Student: The target is a TfoX-like protein from Alphaproteobacteria, possibly a single domain of it: MAHTLSSLRNIGPSSAALLKEAGIETVADLREMGAADAYGRLKFMFPDRVSLNMLYALNGALADIPWRAITPEMRQVWRRQAGLED

The starting nanobody is: QVQLQESGGGLVQPGGSLRLSCAASGRISRASVLGWFRQAPGKGREFVASIDWLNGGTDYTDSVKGRFTISRDNAKNTMYLQMNNLKPEDTATYYCARRRFTAYGLIPVNNHHWGQGTQVTVSS

In silico complex, binder last:
């Protein structure tokens, strides 16, 4: 059985549920897709329920970086990777 | 990374039909959107149709609506394009590719992930 998404740091039950609704059901699915594309899929499907905090949470989860260690510079890099410049 | 291979092209008369296939080398994630694109000689690559692997939702460029049908077979990791009532204007090399998601819309994977494509020629 694949590890559940809620086992990742920064990913709570509500975020895990949105990921599952988008077809991203396991940690392996999320790693294969990557944070930028997963965020884009979620934002496309649920524009009113998905904020930039989800992008940062997904990147932190895959890199095993706790919320308190995420810097403004990291957030800017992740926004650029997701195509959200300006 | 999953590789995509196009097949099923050929030479047909106007009004004829062809079915294109896009076979993946492995499992396609349910979160994926795959698409067909085409390029006529001397022109840029243009979007033809796409299918959302999760829910089966489809989208088509206007010039093919009602004539082309995109479909999938999840068990075979294969996407299809049924092309009916073909016209000389449909003559092109057809490619399949995974689309990426952005806040501004869907985009294809970058150009170095394009395959050789499959040629569709509708006779003059």
């Amino acid at each position: 059985m694949a590890h559940t998404l809620s086992s990742l740091r920064n990913i709570g039950p509500s975020s895990a549920a949105l990921l599952k609704e988008a077809g991203i059901e396991t940690v392996a699915d999320l790693r294969e897709m990557g944070a930028a594309d997963a965020y884009g899929r979620l934002k496309f499907m649920f524009p009113d329920r998905v904020s930039l905090n989800m992008l940062y949470a997904l990147n932190g989860a895959l890199a095993d970086i706790p919320w308190r260690a995420i810097t403004p510079e990291m957030r800017q890099v992740w926004r650029r990777q997701a195509g959200l410049e300006d | 990374q999953v590789q995509l291979q196009e097949s099923g092209g050929g030479l047909v008369q106007p009004g004829g039909s062809l079915r294109l296939s896009c076979a993946a080398s492995g499992r396609i994630s349910r979160a994926s959107v795959l698409g067909w694109f085409r390029q006529a000689p001397g022109k840029g690559r243009e979007f033809v149709a796409s299918i959302d692997w999760l829910n089966g939702g489809t989208d088509y460029t206007d010039s093919v609506k009602g004539r082309f049908t995109i479909s999938r077979d999840n068990a075979k990791n294969t996407m299809y394009l049924q092309m009916n009532n073909l016209k000389p204007e449909d003559t092109a090399t057809y490619y399949c590719a995974r689309r990426r998601f952005t806040a501004y819309g869907l985009i294809p994977v970058n150009n170095h992930h394009w395959g050789q494509g499959t040629q569709v020629t509708v006779s003059s």

All structures and binding effects here are computational predictions rather than measurements.

Numbering each chain sequentially, is this binder improved by D52E in CDR2?

Tutor: It appears not; predicted binding worsens. The binder's D52 forms a salt bridge with target R41. Glutamate keeps the charge but reaches one carbon further, and this candidate has no reliable binding pose, so charge alone may not suffice.

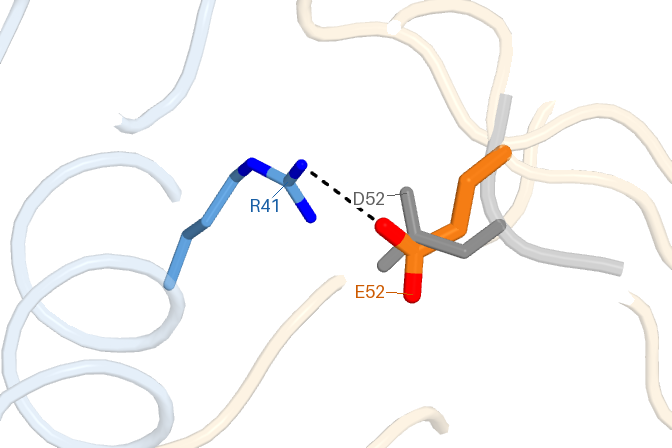
D52E beside target R41, with the old side chain gray, the new one orange and the target blue. Each close-up shows one of several predicted models, with close polar atoms joined by dashes; only those that persist from model to model count as bonds in the text.

Student: Would swapping our reference, the starting design, for the S29I candidate improve binding?

Tutor: Yes, a predicted improvement, and it becomes the reference. Neither serine nor isoleucine at this CDR1 position touches the target consistently, so the contacts don't explain the gain.

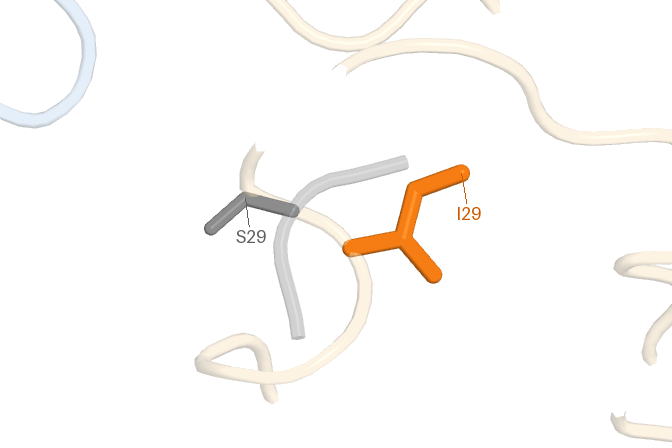
S29I, with no target residue close enough to draw.

Student: Is R27L+A31V+F101P a stronger or weaker binder than the reference?

Tutor: Far weaker in the prediction, with no dependable pose. In the reference's CDR1, R27 pairs with target D29, while A31 sits against target G23 and M33 and hydrogen-bonds through its backbone to R41. In CDR3, F101 lies against target G40, R41 and F44. The candidate removes a charge, crowds a small site and trades an aromatic ring for a backbone-constraining proline, so no single substitution can be blamed.

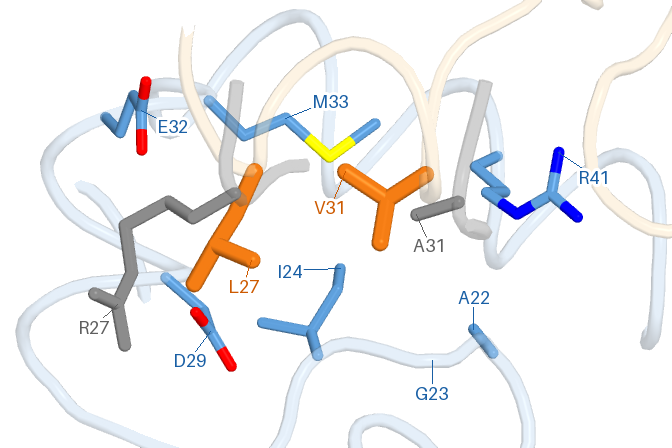
A31V and R27L, with target G23, D29, M33 and R41.

Student: Does A31D improve the binder?

Tutor: It appears not; predicted binding worsens sharply, and no convincing pose emerges. Alanine's methyl group nestles by target G23 and M33. Aspartate would probably bury a charge there, paying to shed water beside a greasy methionine.

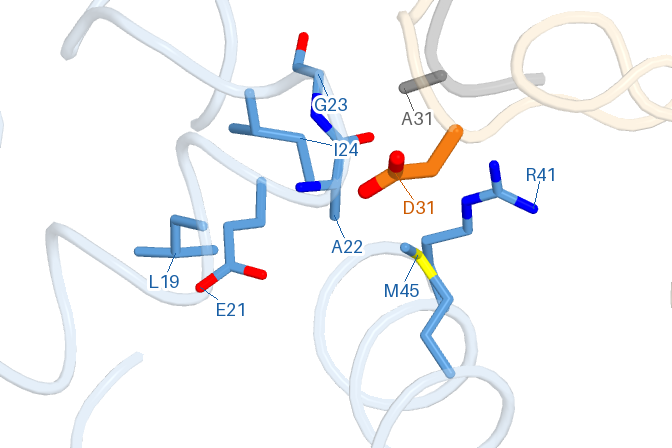
A31D laid onto the earlier design's pose, with target A22, G23, I24 and R41.

Student: Would replacing the reference with the A31W candidate help?

Tutor: No, a predicted setback. Tryptophan keeps alanine's contacts, reaches target I24 and D29 too, and hydrogen-bonds to the backbone of G23. More contact need not mean a better fit, and the large ring may be awkward to accommodate.

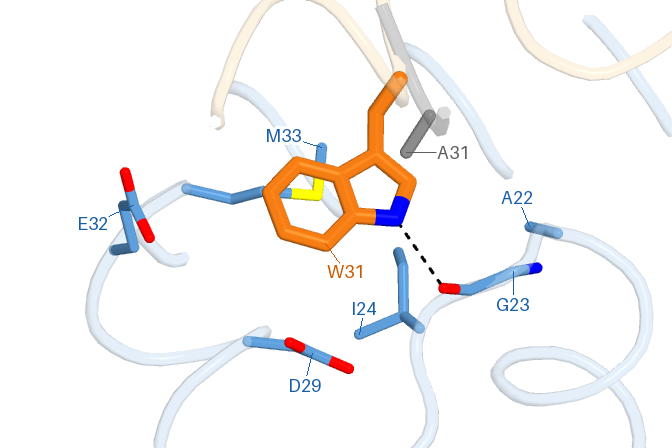
A31W among target G23, I24, D29 and M33.

Student: Is A31Y stronger or weaker than the reference?

Tutor: Much weaker, as modelled. Alanine's fit against target G23 and M33 gives way to an uncertain pose. Tyrosine fares worse than the larger tryptophan, so size isn't everything, but the results suggest this site prefers a small, uncharged residue.

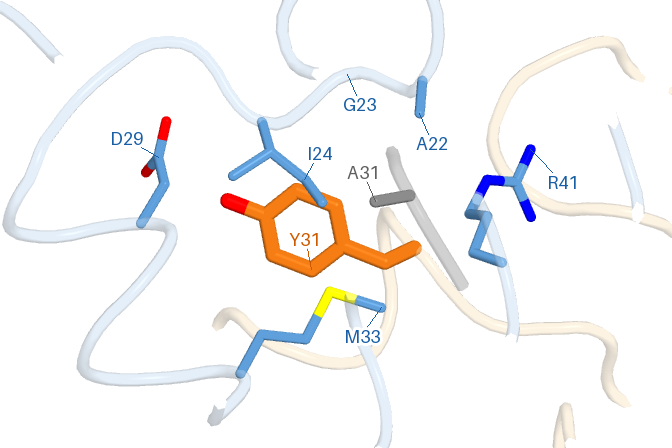
A31Y with target G23, I24, M33 and R41.

Student: Is the binder improved by D52E now that it carries S29I?

Tutor: It appears not; computed binding worsens. This time glutamate keeps the salt bridge to target R41, and the binder's A31 gains side-by-side contact with that arginine. However, the binder's L54 loses touch with target R41 and M45. The longer acid may keep its partner at the cost of displacing the neighboring leucine.

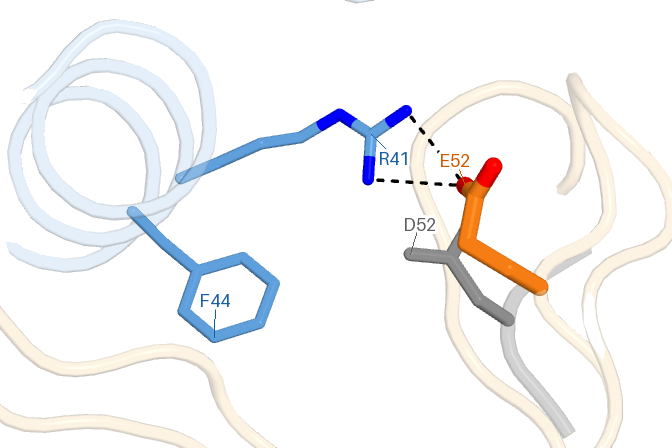
D52E with target R41 and F44.

Student: Would exchanging the reference for the R30S candidate improve binding?

Tutor: Yes, an improvement in the prediction, so the reference now carries S29I+R30S. Serine keeps this CDR1 position against target G23 but gives up arginine's salt bridge to E25, and the binder's A31 loses its backbone hydrogen bond to R41. Those losses don't explain a gain. Perhaps a short side chain lets the loop settle, while the salt bridge was worth little in competition with water.

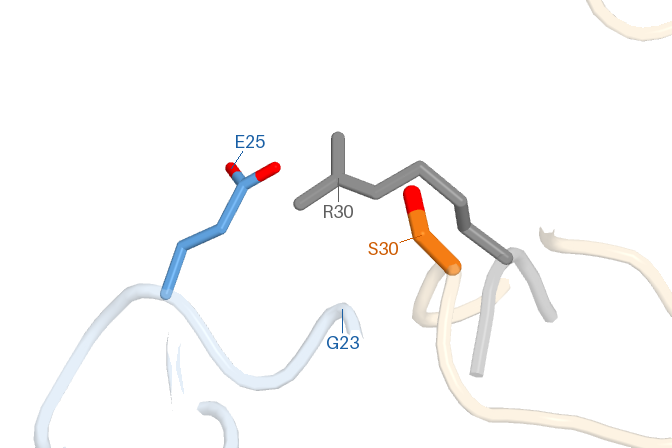
R30S beside target G23 and E25.

Student: Is A103I, in CDR3, stronger or weaker than the reference?

Tutor: Neither; it is predicted to be about on par, and the reference stays. Alanine only grazes target Y39, K43 and L84. Isoleucine rests against L84, but the binder's Y104 loses that same partner, so one hydrophobic contact may simply replace another.

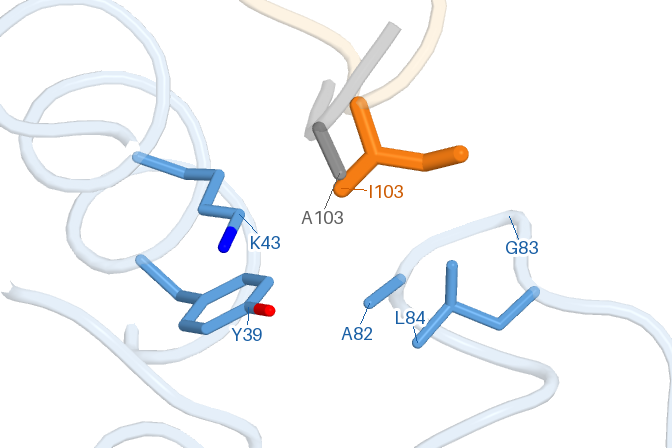
A103I near target Y39, K43 and L84.

Student: Is this binder improved by I29Y+D52N+L54H?

Tutor: It appears not; predicted binding falls steeply, leaving no trustworthy pose. In the current reference, I29 leans on target D29 and E32, D52 pairs with R41, and L54 fits against A22, R41 and M45. Tyrosine adds bulk, asparagine removes the charge, and histidine brings polarity to a largely hydrophobic patch. Any of these could contribute.

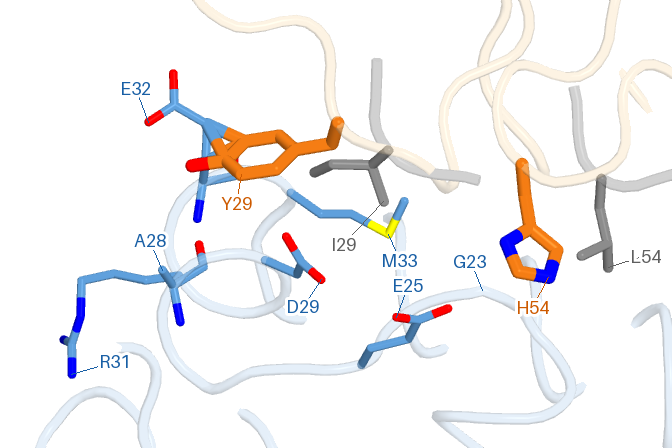
I29Y and L54H, with target residues including D29, E32 and M33.

Student: Would swapping the reference for the R100I candidate be an advance?

Tutor: No, it's a lateral change in the prediction, and we don't adopt it. This CDR3 arginine forms a salt bridge with target D37 and a hydrogen bond to the backbone of Q81. Isoleucine loses both but still touches D37, while the binder's Y104 leaves target L84. The arginine's polar bonds seem dispensable.

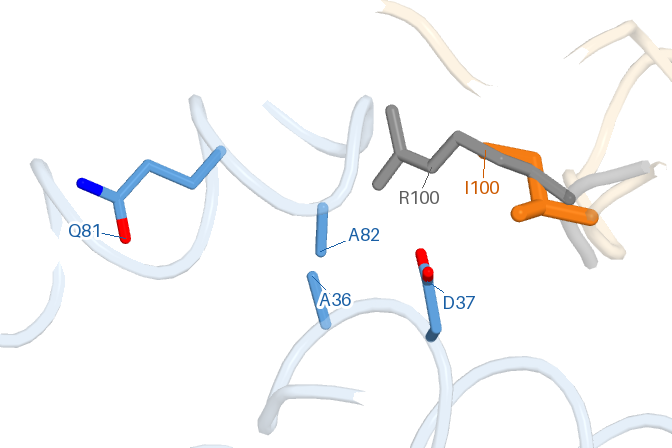
R100I near target D37 and Q81.

Student: Does I29H make a stronger or weaker binder?

Tutor: A far weaker one, computationally, with no well-defined pose. The binder's isoleucine lies along target D29 and E32. Histidine might seem a natural partner for acids, but it is often uncharged, and its flat, polar ring may fit poorly where a branched hydrocarbon sits well.

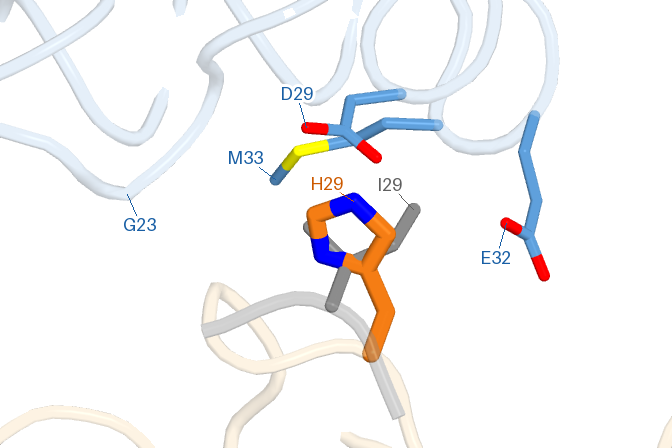
I29H with target G23, D29, E32 and M33.

Student: Is the binder improved by A103F?

Tutor: It appears not; predicted binding is about the same. Phenylalanine turns alanine's glancing touches into fuller contact with target Y39, K43 and L84, and the binder's A31 gains contact with R41. As with isoleucine, filling this space seems to bring little, so alanine stays.

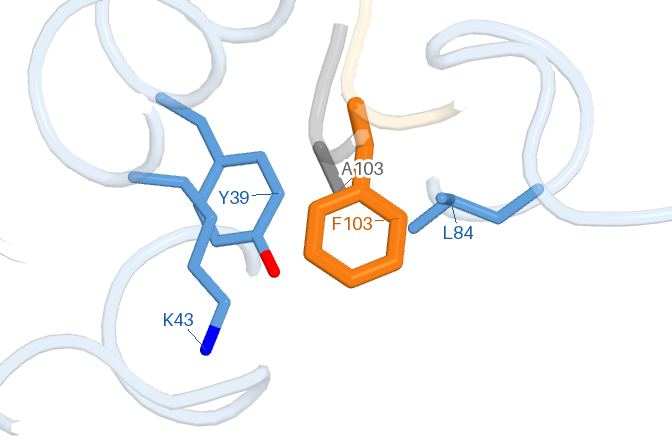
A103F with target Y39, K43 and L84.

Student: Would trading the reference for R99M+R100I+V109A, all in CDR3, improve binding?

Tutor: Yes, a predicted improvement, and all three substitutions enter the reference. Binder positions 99 and 109 make no lasting target contact before or after. I100 again touches target D37 without arginine's polar bonds, and the binder's Y104 loses L84. Since R100I alone was neutral, the gain presumably involves one or both of the others, perhaps through loop shape, but the contacts don't settle it.

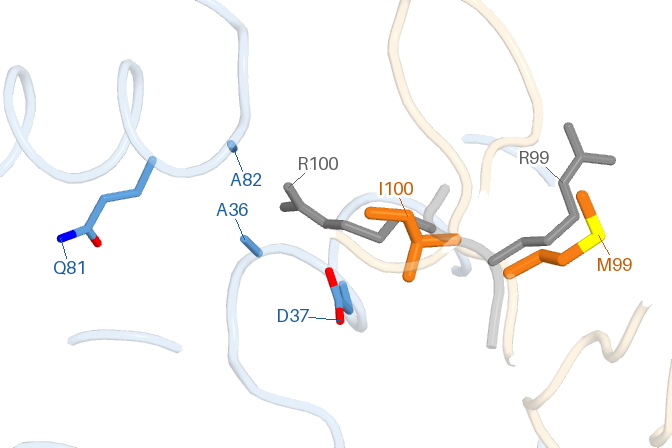
R100I and R99M, with target A36, D37, Q81 and A82.

Student: On this background, is A103I stronger or weaker than the reference?

Tutor: Neither, about level as modelled, so we keep alanine. It now has no consistent target contact, and isoleucine merely brushes target G83 and L84. The binder's A31 regains its backbone hydrogen bond to R41, without evident benefit. Position 103 looks peripheral.

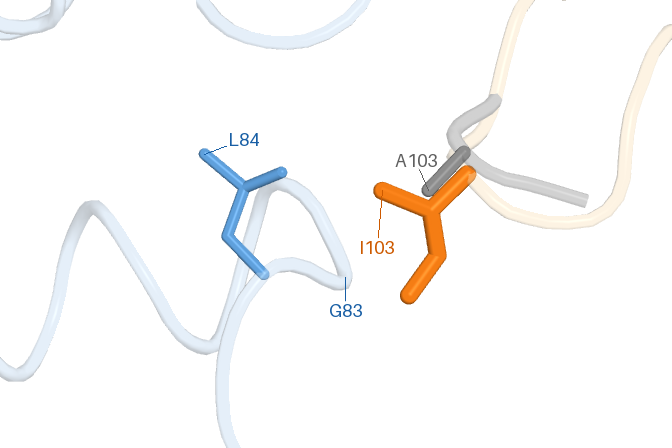
A103I near target G83 and L84.

Student: Is this binder improved by I107V?

Tutor: It appears not; the prediction is essentially unchanged, and the reference stands. Neither residue at this CDR3 position holds a contact with the target, so trimming one carbon plausibly matters little.

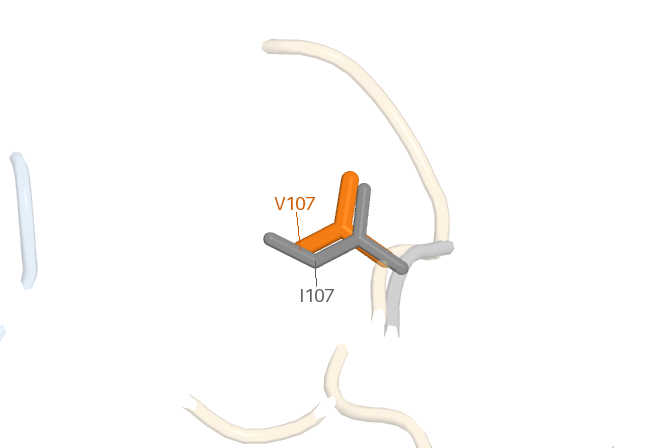
I107V, with no target residue within drawing range.

Student: Which design is best overall?

Tutor: The one carrying S29I+R30S+R99M+R100I+V109A, which is predicted to bind far better than the start, with a confidently modelled interface.

Its sequence is: QVQLQESGGGLVQPGGSLRLSCAASGRIISASVLGWFRQAPGKGREFVASIDWLNGGTDYTDSVKGRFTISRDNAKNTMYLQMNNLKPEDTATYYCARMIFTAYGLIPANNHHWGQGTQVTVSS

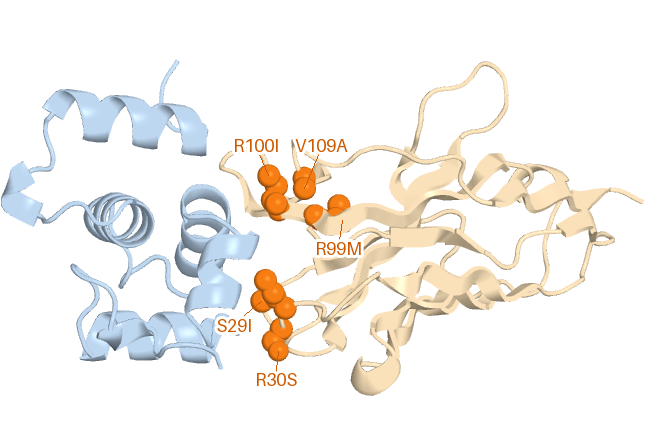
The final complex, with the target pale blue, the binder pale orange and side chains that differ from the start as orange spheres.

Student: What does this target want from a binder?

Tutor: The predictions favor a close-fitting CDR1: isoleucine at 29 against target D29 and E32, a small serine at 30 beside G23, and alanine at 31. That alanine touches target G23, I24 and M33, with a backbone-to-backbone hydrogen bond to G23.

In CDR2, they favor the short acid D52 paired with target R41, alongside hydrophobic L54 against A22, R41 and M45. In CDR3, aromatic F101 covers target G40, R41 and F44, while target D37 meets the binder's I100 and forms a salt bridge with its R98. L54 and F101 were changed only in combinations, and R98 never, so their roles rest mainly on modelled contacts.

The predictions argue against histidine at binder position 29, an acid or large ring at 31, and a longer acid at 52. They show no need for arginine at 30 or 100, and no reward for extra bulk at 103.